Mutating a minibinder against a Helicobacter glycosyl transferase family 28 domain protein

The target is the glycosyl transferase family 28 C-terminal domain-containing protein from an unclassified Helicobacter.

Target sequence, possibly one domain of the protein: MKIKIFCEAGKSQGLGHLIRCYRLKKLLLEISPDVTLYQRGDEISPLADHHCEWLENNKLKSLLAQTDVVIIDSYQATKKTYQKTIKLTEKLIVLDDSAMMTYPKNTIVLNGALGAEKLYDTNENYLLGIEYAIIDKKFFSTKIPKKQITDLLLTLGGTDPLGMTKKILEIIKELPFNLHIISRINFKKHPFKNKIKFYNNISSSQMAVLMKKCDVAISAGGGTLNELAMSQVPTLIIPIATNQNFQAKQWEEKGAMRITDLESLYKDLETIKSLKIRQEMILKYSNIPFGKSLFKKLKTIIPKCECI

Starting minibinder: SDFGEVIVDMDASHEARLEALLRQFSEYIQRAVDEGDDDLVEFLIELLRSALKQVLDDIEDSQ

Folding the sequences together gives this model.
């Protein structure tokens, strides 16, 4: 069974898609020994097996020859890309974050965001919701909150095209917290207090350590929310793209996280200083079946597993 | 706070995960009881219940 995963990583897209595809490759290697990860984009990573312009029609067609299962994670792939791919392979799985595109018949959509099943018409082939999240077990933690916040994590995901990290930092830099700032921007040329530490291109293991260390987080509304929830970090969400609003709302309605913005951020941070509020938020992370159904379902979809 | 992180190796056996949870929470709950902090005791019990349920669900899924 030959499985090929195609994704993107770049300075404008960040590394989040590549990282989740790498996690998916590791999971699929339990099913098939022949799993290959292709990336395109201007951020070369050792996590991918190959780096090429796989989205180019002639290249894609060549790569799909004698391929049994194709997985695509790309915001630049089009309906035509998917239509051509489904004709050339036995199975097409698409990682989708937005539910804005109509996919060809027999395409399998994977969206592991909380509440994702509400974004699609009923489709028995789709893998929708938190039980289908692509996870890394390193993020699981049981958090007992401190009386006082001492460590705050700021992470807006891959890239920050709106300069939001700098704007947020200007609001929070004088707070009596140790600030842990995930940013691809080189802030070493900007003088800040010694209590502020910047992190660029850290590993999943390093991020998991940071999430366990931090008492609260400010995050965008992307895939990092699942990791924060697995780590039980009380979280304020600042959505930075339209496709993040739905997932952010699902977490807020659950009571585990709060949506904020630049105007409300200081007030919402004052609220979350309450130990009781942080305890209540932490308990709302209980009994979430992060990724519990994904592996079993993938084994069913990929029929060349022996005997079963 | 005086409480540390709850450390559980997710790759360990289900029995080891249960033991680690019970040992660490027993210590924390006893300290909260000794301090008379009833709200903290209630929180720790609810958090423990949730963590134990996750392990029990993993056992059921492995059967």
């Amino acid at each position: 069974m030959k499985i090929k995963i195609f994704c993107e990583a770049g300075k404008s897209q960040g590394l989040g898609h590549l990282i989740r595809c790498y996690r998916l490759k590791k999971l699929l290697l339990e099913i098939s020994p022949d799993v290959t990860l292709y990336q395109r984009g201007d951020e070369i990573s050792p996590l991918a097996d190959h780096h090429c312009e796989w989205l180019e029609n002639n290249k894609l067609k060549s790569l799909l020859a004698q391929t049994d299962v194709v997985i695509i994670d790309s915001y630049q792939a089009t309906k035509k890309t998917y239509q051509k791919t489904i004709k050339l392979t036995e199975k097409l799985i698409v990682l989708d974050d937005s539910a804005m595109m109509t996919y060809p018949k027999n395409t399998i959509v994977l969206n592991g965001a909380l509440g994702a099943e509400k974004l699609y018409d009923t489709n028995e082939n789709y893998l929708l919701g938190i039980e289908y999240a692509i996870i890394d077990k390193k993020f699981f933690s049981t958090k007992i909150p401190k009386k006082q916040i001492t460590d705050l994590l700021l992470t807006l995901g891959g890239t920050d095209p709106l300069g939001m990290t700098k704007k947020i930092l200007e609001i929070i830099k004088e707070l009596p917290f140790n600030l842990h700032i995930i940013s691809r921007i080189n802030f070493k040329k900007h003088p800040f207090k010694n209590k502020i530490k910047f992190y660029n291109n850290i590993s999943s293991s390093q991020m998991a350590v940071l999430m366990k260390k931090c008492d609260v987080a400010i995050s965008a509304g992307g895939g990092t929310l699942n990791e924060l929830a697995m780590s039980q970090v009380p979280t304020l969400i600042i959505p930075i793209a339209t496709n993040q609003n739905f997932q952010a709302k699902q977490w807020e309605e659950k009571g585990a996280m709060r949506i904020t913005d630049l105007e409300s951020l200081y007030k919402d941070l004052e609220t979350i200083k309450s130990l009781k509020i942080r305890q209540e938020m932490i308990l709302k992370y209980s009994n979430i079946p992060f990724g519990k159904s994904l592996f079993k379902k993938l084994k069913t979809i990929i029929p060349k597993c022996e005997c079963i | 706070s005086d409480f540390g992180e709850v450390i559980v190796d997710m790759d360990a056996s289900h029995e080891a995960r249960l033991e680690a949870l019970l040992r660490q929470f027993s210590e924390y709950i006893q300290r909260a009881v000794d301090e008379g902090d009833d709200d903290l005791v209630e929180f720790l019990i609810e958090l423990l219940r949730s963590a134990l349920k996750q392990v029990l669900d993993d056992i059921e899924d492995s059967q």

Every structure and binding outcome here is computed, and none has been measured.

The first step is p.Gln54Asp, in the binder's second helix, and predicted binding is far weaker than for the starting design. Gln54 only grazes the target's Phe140, and the Asp variant cannot be placed reliably on the target, so the contacts do not explain the loss. Aspartate is shorter, negatively charged and less suited to a helix, any of which might contribute. The starting design is kept.

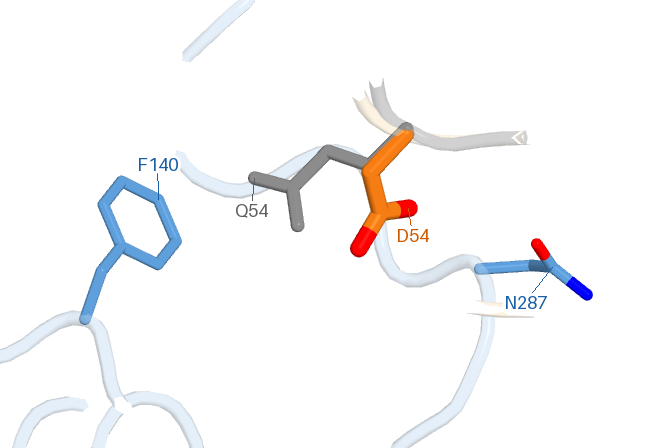
The p.Gln54Asp variant laid onto the earlier pose near target Phe140 and Asn287, with the old side chain gray, the new one orange and target residues blue. In every panel, a dashed line is a polar contact in that particular model; the description keeps to bonds found in a majority of the models.

Next is p.Leu47His, also in the second helix, which leaves predicted binding essentially unchanged. Leu47 rests against the target's Thr142 and Leu283. Histidine keeps those contacts and adds hydrogen bonds to target Gln232 and the backbone of target Lys143. A polar ring must shed water to enter an interface, so the new bonds may only repay that cost. Leu47 stays.

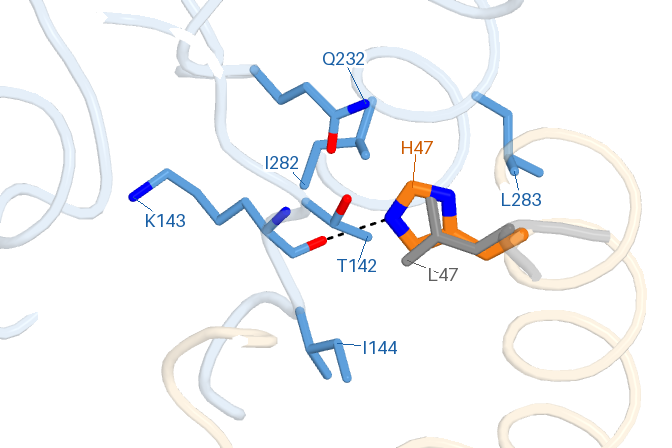
The p.Leu47His mutation among target Thr142, Lys143, Gln232 and Leu283.

The third step combines p.Glu5Gln in the binder's N-terminal loop with p.Asp39Pro, p.Phe43Tyr and p.Lys53Glu in the second helix. The set is strongly disfavored by the calculation. Glu5 lies against target Lys212, whereas Gln5 only brushes it and the target's Thr142 and Ile144. Position 39 has no lasting target contact either way. Tyr43 keeps the phenylalanine's packing with target Pro145, Gln279 and Leu283 and hydrogen bonds to the Gln279 backbone, but loses target Ile282. Glu53 hydrogen bonds to target Asn287, where lysine simply packs. Reduced hydrophobic packing or a proline in the helix could be responsible, but the effects cannot be separated, and all four mutations are dropped.

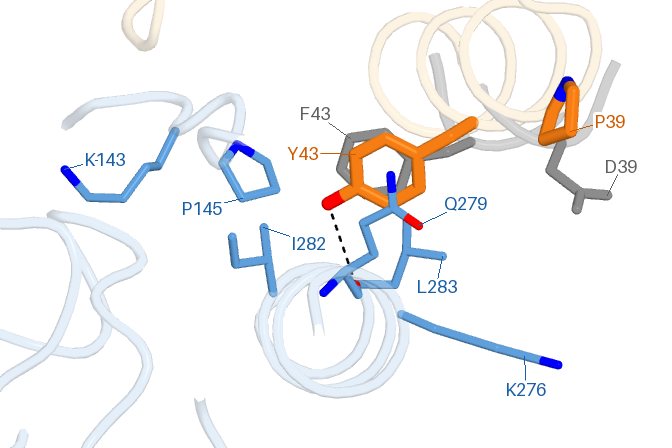
The p.Phe43Tyr and p.Asp39Pro mutations, with target Pro145, Gln279, Ile282 and Leu283.

With p.Leu47Trp, predicted affinity is much lower. In place of leucine's fit against target Thr142 and Leu283, there is no dependable model of the complex. Since histidine is tolerated here, a ring as such seems acceptable, and the larger indole probably needs more room than the site offers. The starting sequence remains the best design so far.

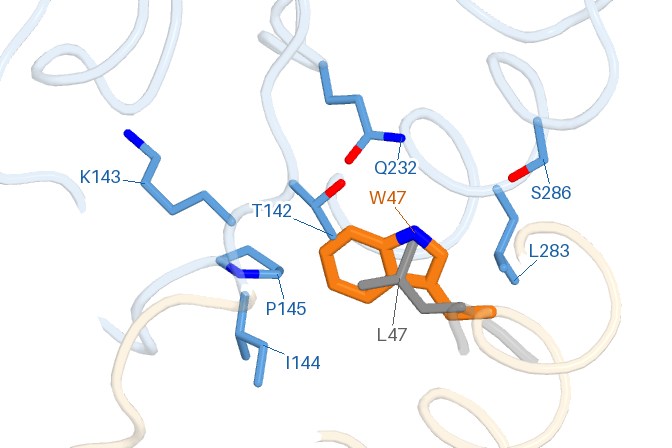
The p.Leu47Trp mutation beside target Thr142, Ile144, Gln232 and Leu283.

Step five, p.Asp61Leu near the end of the second helix, gives a predicted gain. Asp61 forms a salt bridge with target Lys292, and Leu61 instead packs against that lysine. Lysine has a long hydrocarbon stem beneath its charge, which makes a reasonable partner for leucine. The binder's Asp58 also pairs with Lys292, so another acid may be worth less than nonpolar cover for the stem. Leu61 is carried forward.

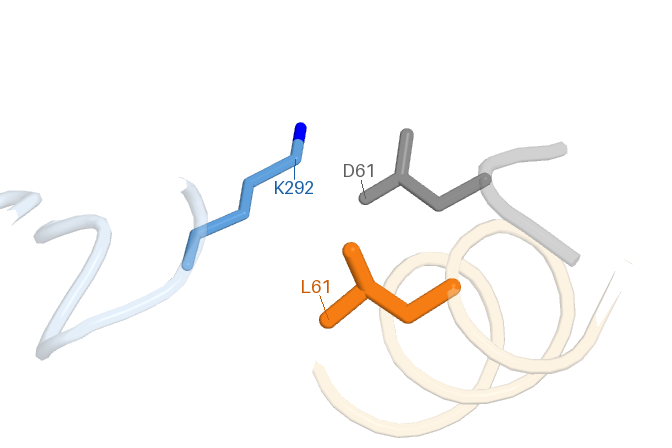
The p.Asp61Leu mutation next to target Lys292.

On that background, p.Lys53Arg in the second helix reduces predicted binding. In this design Lys53 makes only glancing contact with target Asn287, and arginine does the same. The differences lie elsewhere: binder Phe43 loses its packing with target Ile282, and binder Ser50 its packing with target Ser286. The charge is conserved, so the bulkier end of arginine may be shifting how the helix sits. Lys53 is retained.

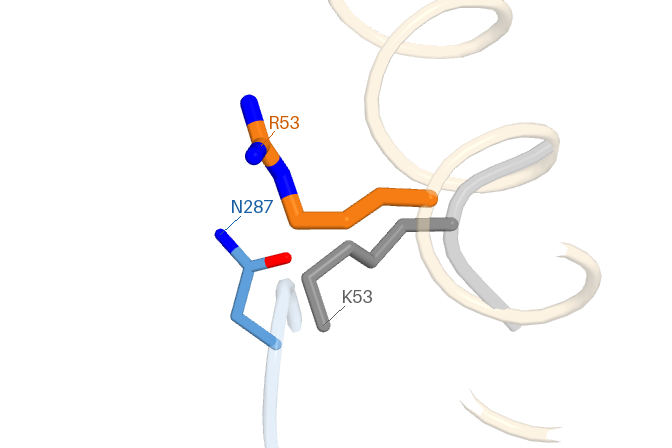
The p.Lys53Arg mutation next to target Asn287.

The seventh step puts p.Asp2Gly in the N-terminal loop, and predicted affinity is lower. Asp2 leans on target Lys146 and hydrogen bonds to the backbone of target Lys147, while glycine holds no steady contact. Removing the side chain likely releases an anchor on this lysine-rich target loop and makes the binder's tip more flexible. Asp2 stays.

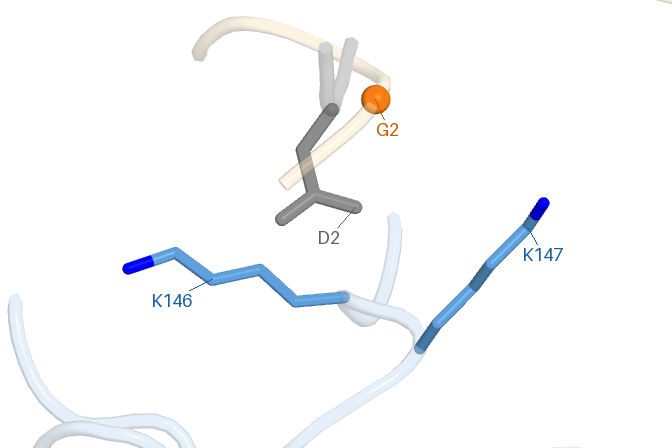
The p.Asp2Gly mutation with target Lys146 and Lys147.

Back in the second helix, p.Leu47Met produces a large predicted loss. Methionine still touches target Leu283 but trades target Thr142 for Ile282. Meanwhile binder Phe43 loses Ile282, and binder Glu46 loses Leu283. Leucine and histidine both span the gap between the target's loop at Thr142 and its helix at Leu283. The longer, flexible methionine appears to lean toward the helix and disturb its neighbors. The mutation is discarded.

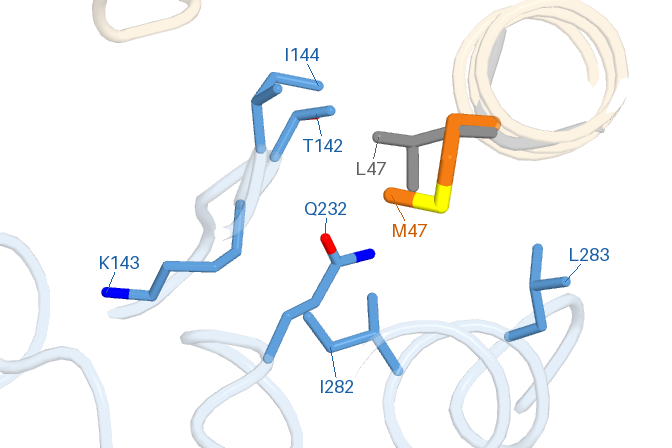
The p.Leu47Met mutation among target Thr142, Ile282 and Leu283.

One helical turn away, p.Phe43Met makes predicted binding much weaker. Phe43 contacts Pro145 on the target's loop and Gln279, Ile282 and Leu283 on its helix. The methionine variant yields no trustworthy bound arrangement, so its contacts are unknown. A plausible reading is that this patch needs a broad, rigid ring, and hydrophobicity alone is not enough. Phe43 is kept.

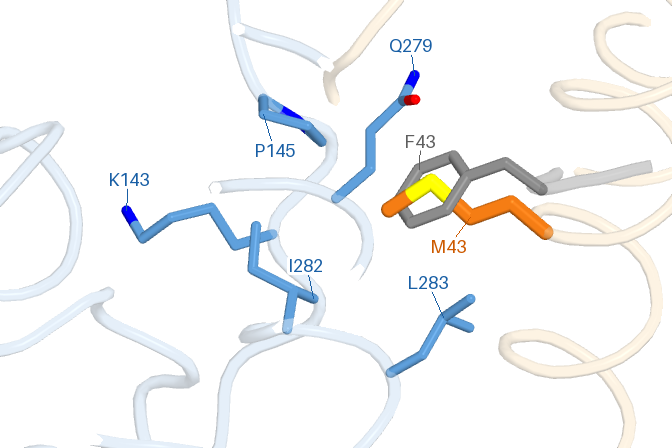
The p.Phe43Met mutation with target Pro145, Gln279, Ile282 and Leu283.

Step ten brings together p.Phe3Tyr in the loop, p.Tyr28Leu in the first helix, and p.Leu47His and p.Gln54His in the second. The calculation disfavors the combination relative to the best design so far. Binder positions 3 and 28 still touch target Ile144, and binder Phe25 joins them. His47 again keeps target Thr142 and Leu283 while hydrogen bonding to Gln232 and the Lys143 backbone. His54 preserves glutamine's packing with target Phe140 and adds a hydrogen bond to target Lys292. These contacts do not account for the loss, and no single mutation can be blamed. None is adopted.

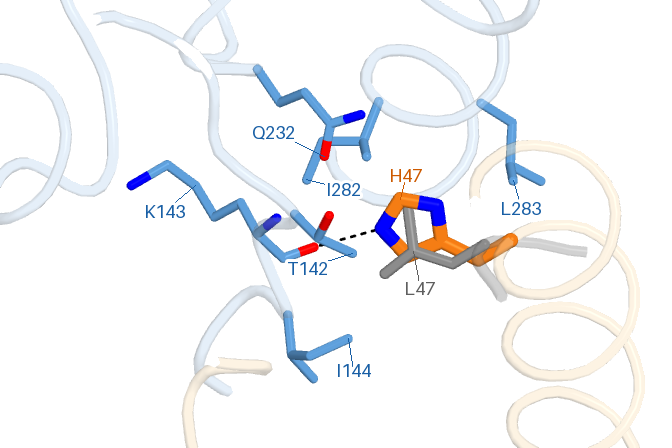
The p.Leu47His mutation from the combined variant, with target Thr142, Lys143, Gln232 and Leu283.

For p.Leu44Ile, in the second helix, predicted affinity is far lower. Both isomers touch target Ile144, but the surroundings rearrange. Binder Gly4 and Val6 gain backbone-to-backbone hydrogen bonds with target Ile144 and Thr142, respectively, and binder Phe43 picks up packing with Ile144 while Val6 loses it. That exchange does not obviously explain so large a drop. Isoleucine branches close to the backbone, which may fit poorly in this helix and the cluster around Ile144. Leu44 remains.

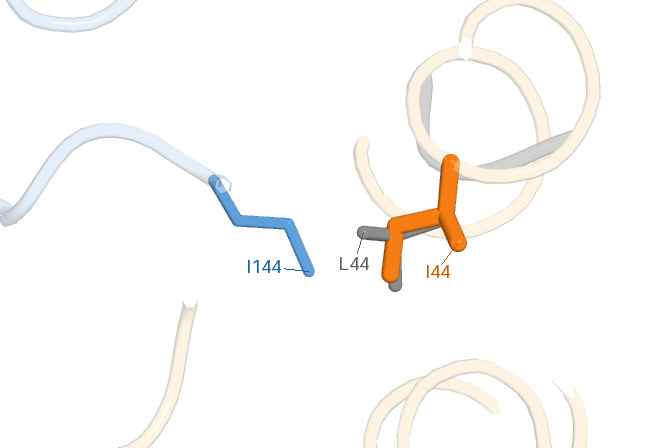
The p.Leu44Ile mutation against target Ile144.

The twelfth step is p.Leu61Gln, near the binder's C-terminus, and predicted binding is reduced. Like leucine, glutamine lies along target Lys292, and it also hydrogen bonds to that residue's backbone. Leucine is now favored over both a salt-bridging and a hydrogen-bonding alternative, which supports the inference that nonpolar contact matters most here. Leu61 is retained.

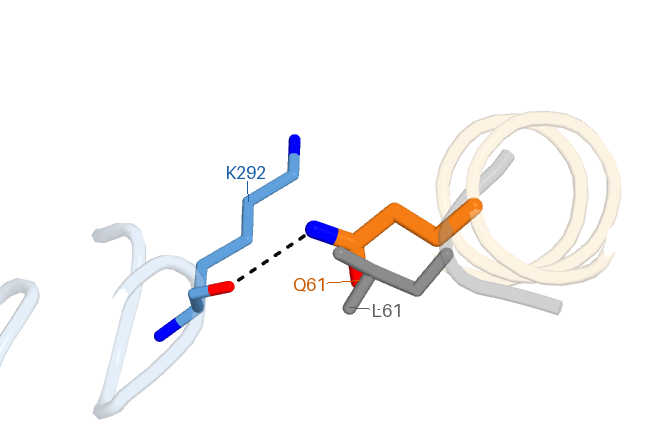
The p.Leu61Gln mutation alongside target Lys292.

In the N-terminal loop, p.Gly4Pro improves predicted binding. Neither glycine nor proline makes a persistent target contact, and the only new packing is between binder Phe25 and target Ile144. The benefit is therefore probably indirect. Proline restricts the backbone and may hold the loop near its bound shape, lowering the cost of ordering it. Pro4 joins Leu61 in the best design so far.

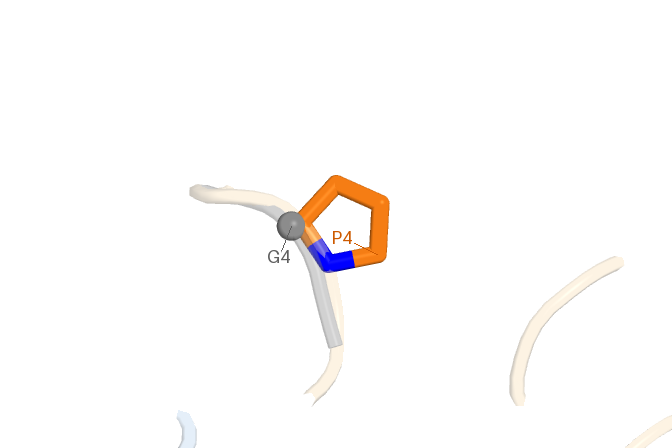
The p.Gly4Pro mutation, with no target residue near enough to draw.

Next door, p.Phe3Tyr is now made alone, and the result is a predicted loss. Either ring sits against target Ile144, but with tyrosine, binder Phe25 loses its contact with that residue. The added hydroxyl may unsettle this nonpolar cluster. It could also have contributed in step ten, although the background there is different. Phe3 stays.

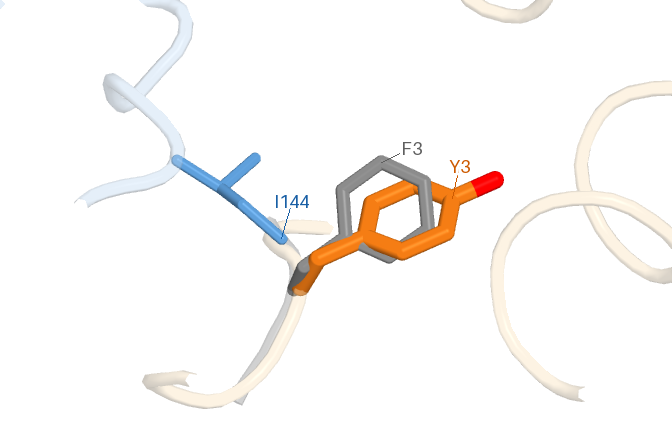
The p.Phe3Tyr mutation against target Ile144.

Step fifteen combines p.Glu5Asp and p.Met10Gln in the loop with p.Ser50Asn and p.Ala51Met in the second helix. Predicted binding is stronger. Glu5 packs and forms a salt bridge with target Lys212, whereas Asp5 lies against target Lys143 and hydrogen bonds to the Ile144 backbone. Gln10 keeps methionine's contact with target Phe140 and adds Lys137. Asn50 preserves serine's hydrogen bond and packing with target Ser286 and also reaches Asn287. Ala51 scarcely meets target Thr142, while Met51 settles against both Thr142 and Ser286, plausibly filling spare space.

Elsewhere, binder Val6 gains a backbone-to-backbone hydrogen bond with target Thr142, and binder Leu47 recovers packing with target Leu283. Binder Gln54 leaves target Phe140 and hydrogen bonds to the Ser286 backbone, and binder Phe25 loses target Ile144. The gain belongs to the group, since none of these mutations is tested alone, and all four are kept.

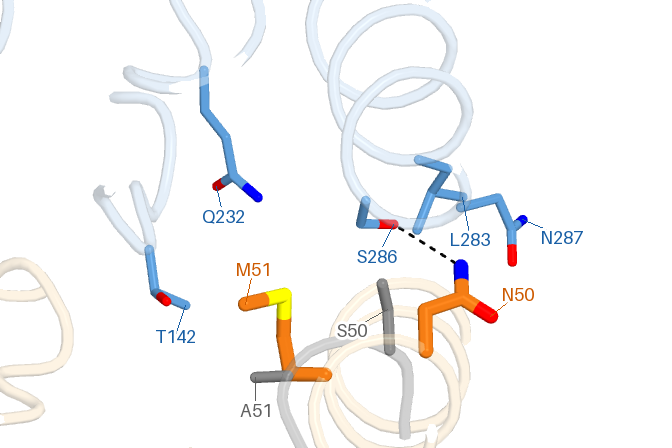
The p.Ser50Asn and p.Ala51Met mutations with target Thr142, Ser286 and Asn287.

The best design overall carries p.Gly4Pro, p.Glu5Asp, p.Met10Gln, p.Ser50Asn, p.Ala51Met and p.Asp61Leu. Its predicted affinity is far higher than that of the starting design, and its interface is modelled with confidence.

Final sequence: SDFPDVIVDQDASHEARLEALLRQFSEYIQRAVDEGDDDLVEFLIELLRNMLKQVLDDIELSQ

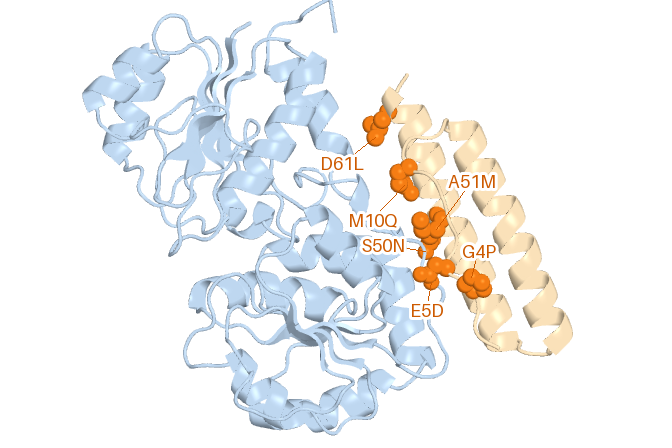
The whole final complex, with the target pale blue, the binder pale orange and the side chains that differ from the start as orange spheres.

Against this target, the predictions favor closely fitted hydrophobic packing on the target's Thr142 to Pro145 loop and its helix around Leu283. On the binder, that means phenylalanine at 43 and leucine at 44 and 47, with Phe3, Val6 and Tyr28 helping to surround target Ile144. Shape appears to matter as much as hydrophobicity. Met43, Ile44, Met47 and Trp47 each bring a large predicted loss, Tyr3 is also disfavored, and His47 is tolerated without a gain.

Around that core, the calculations favor a binder loop anchored by Asp2 and probably stiffened by Pro4, along with Asp5, Gln10, Asn50 and Met51 as a set. They prefer lysine to arginine at 53 and strongly prefer glutamine to aspartate at 54, where the final design hydrogen bonds to target Lys292 and the backbone of target Ser286 and Ile288. Lys292 is also met by a salt bridge from binder Asp58 and by packing from Asp57 and Leu61, with a nonpolar side chain preferred at 61. The predictions argue against glycine at binder positions 2 and 4, and against giving up a well-fitted nonpolar side chain just to add a hydrogen bond.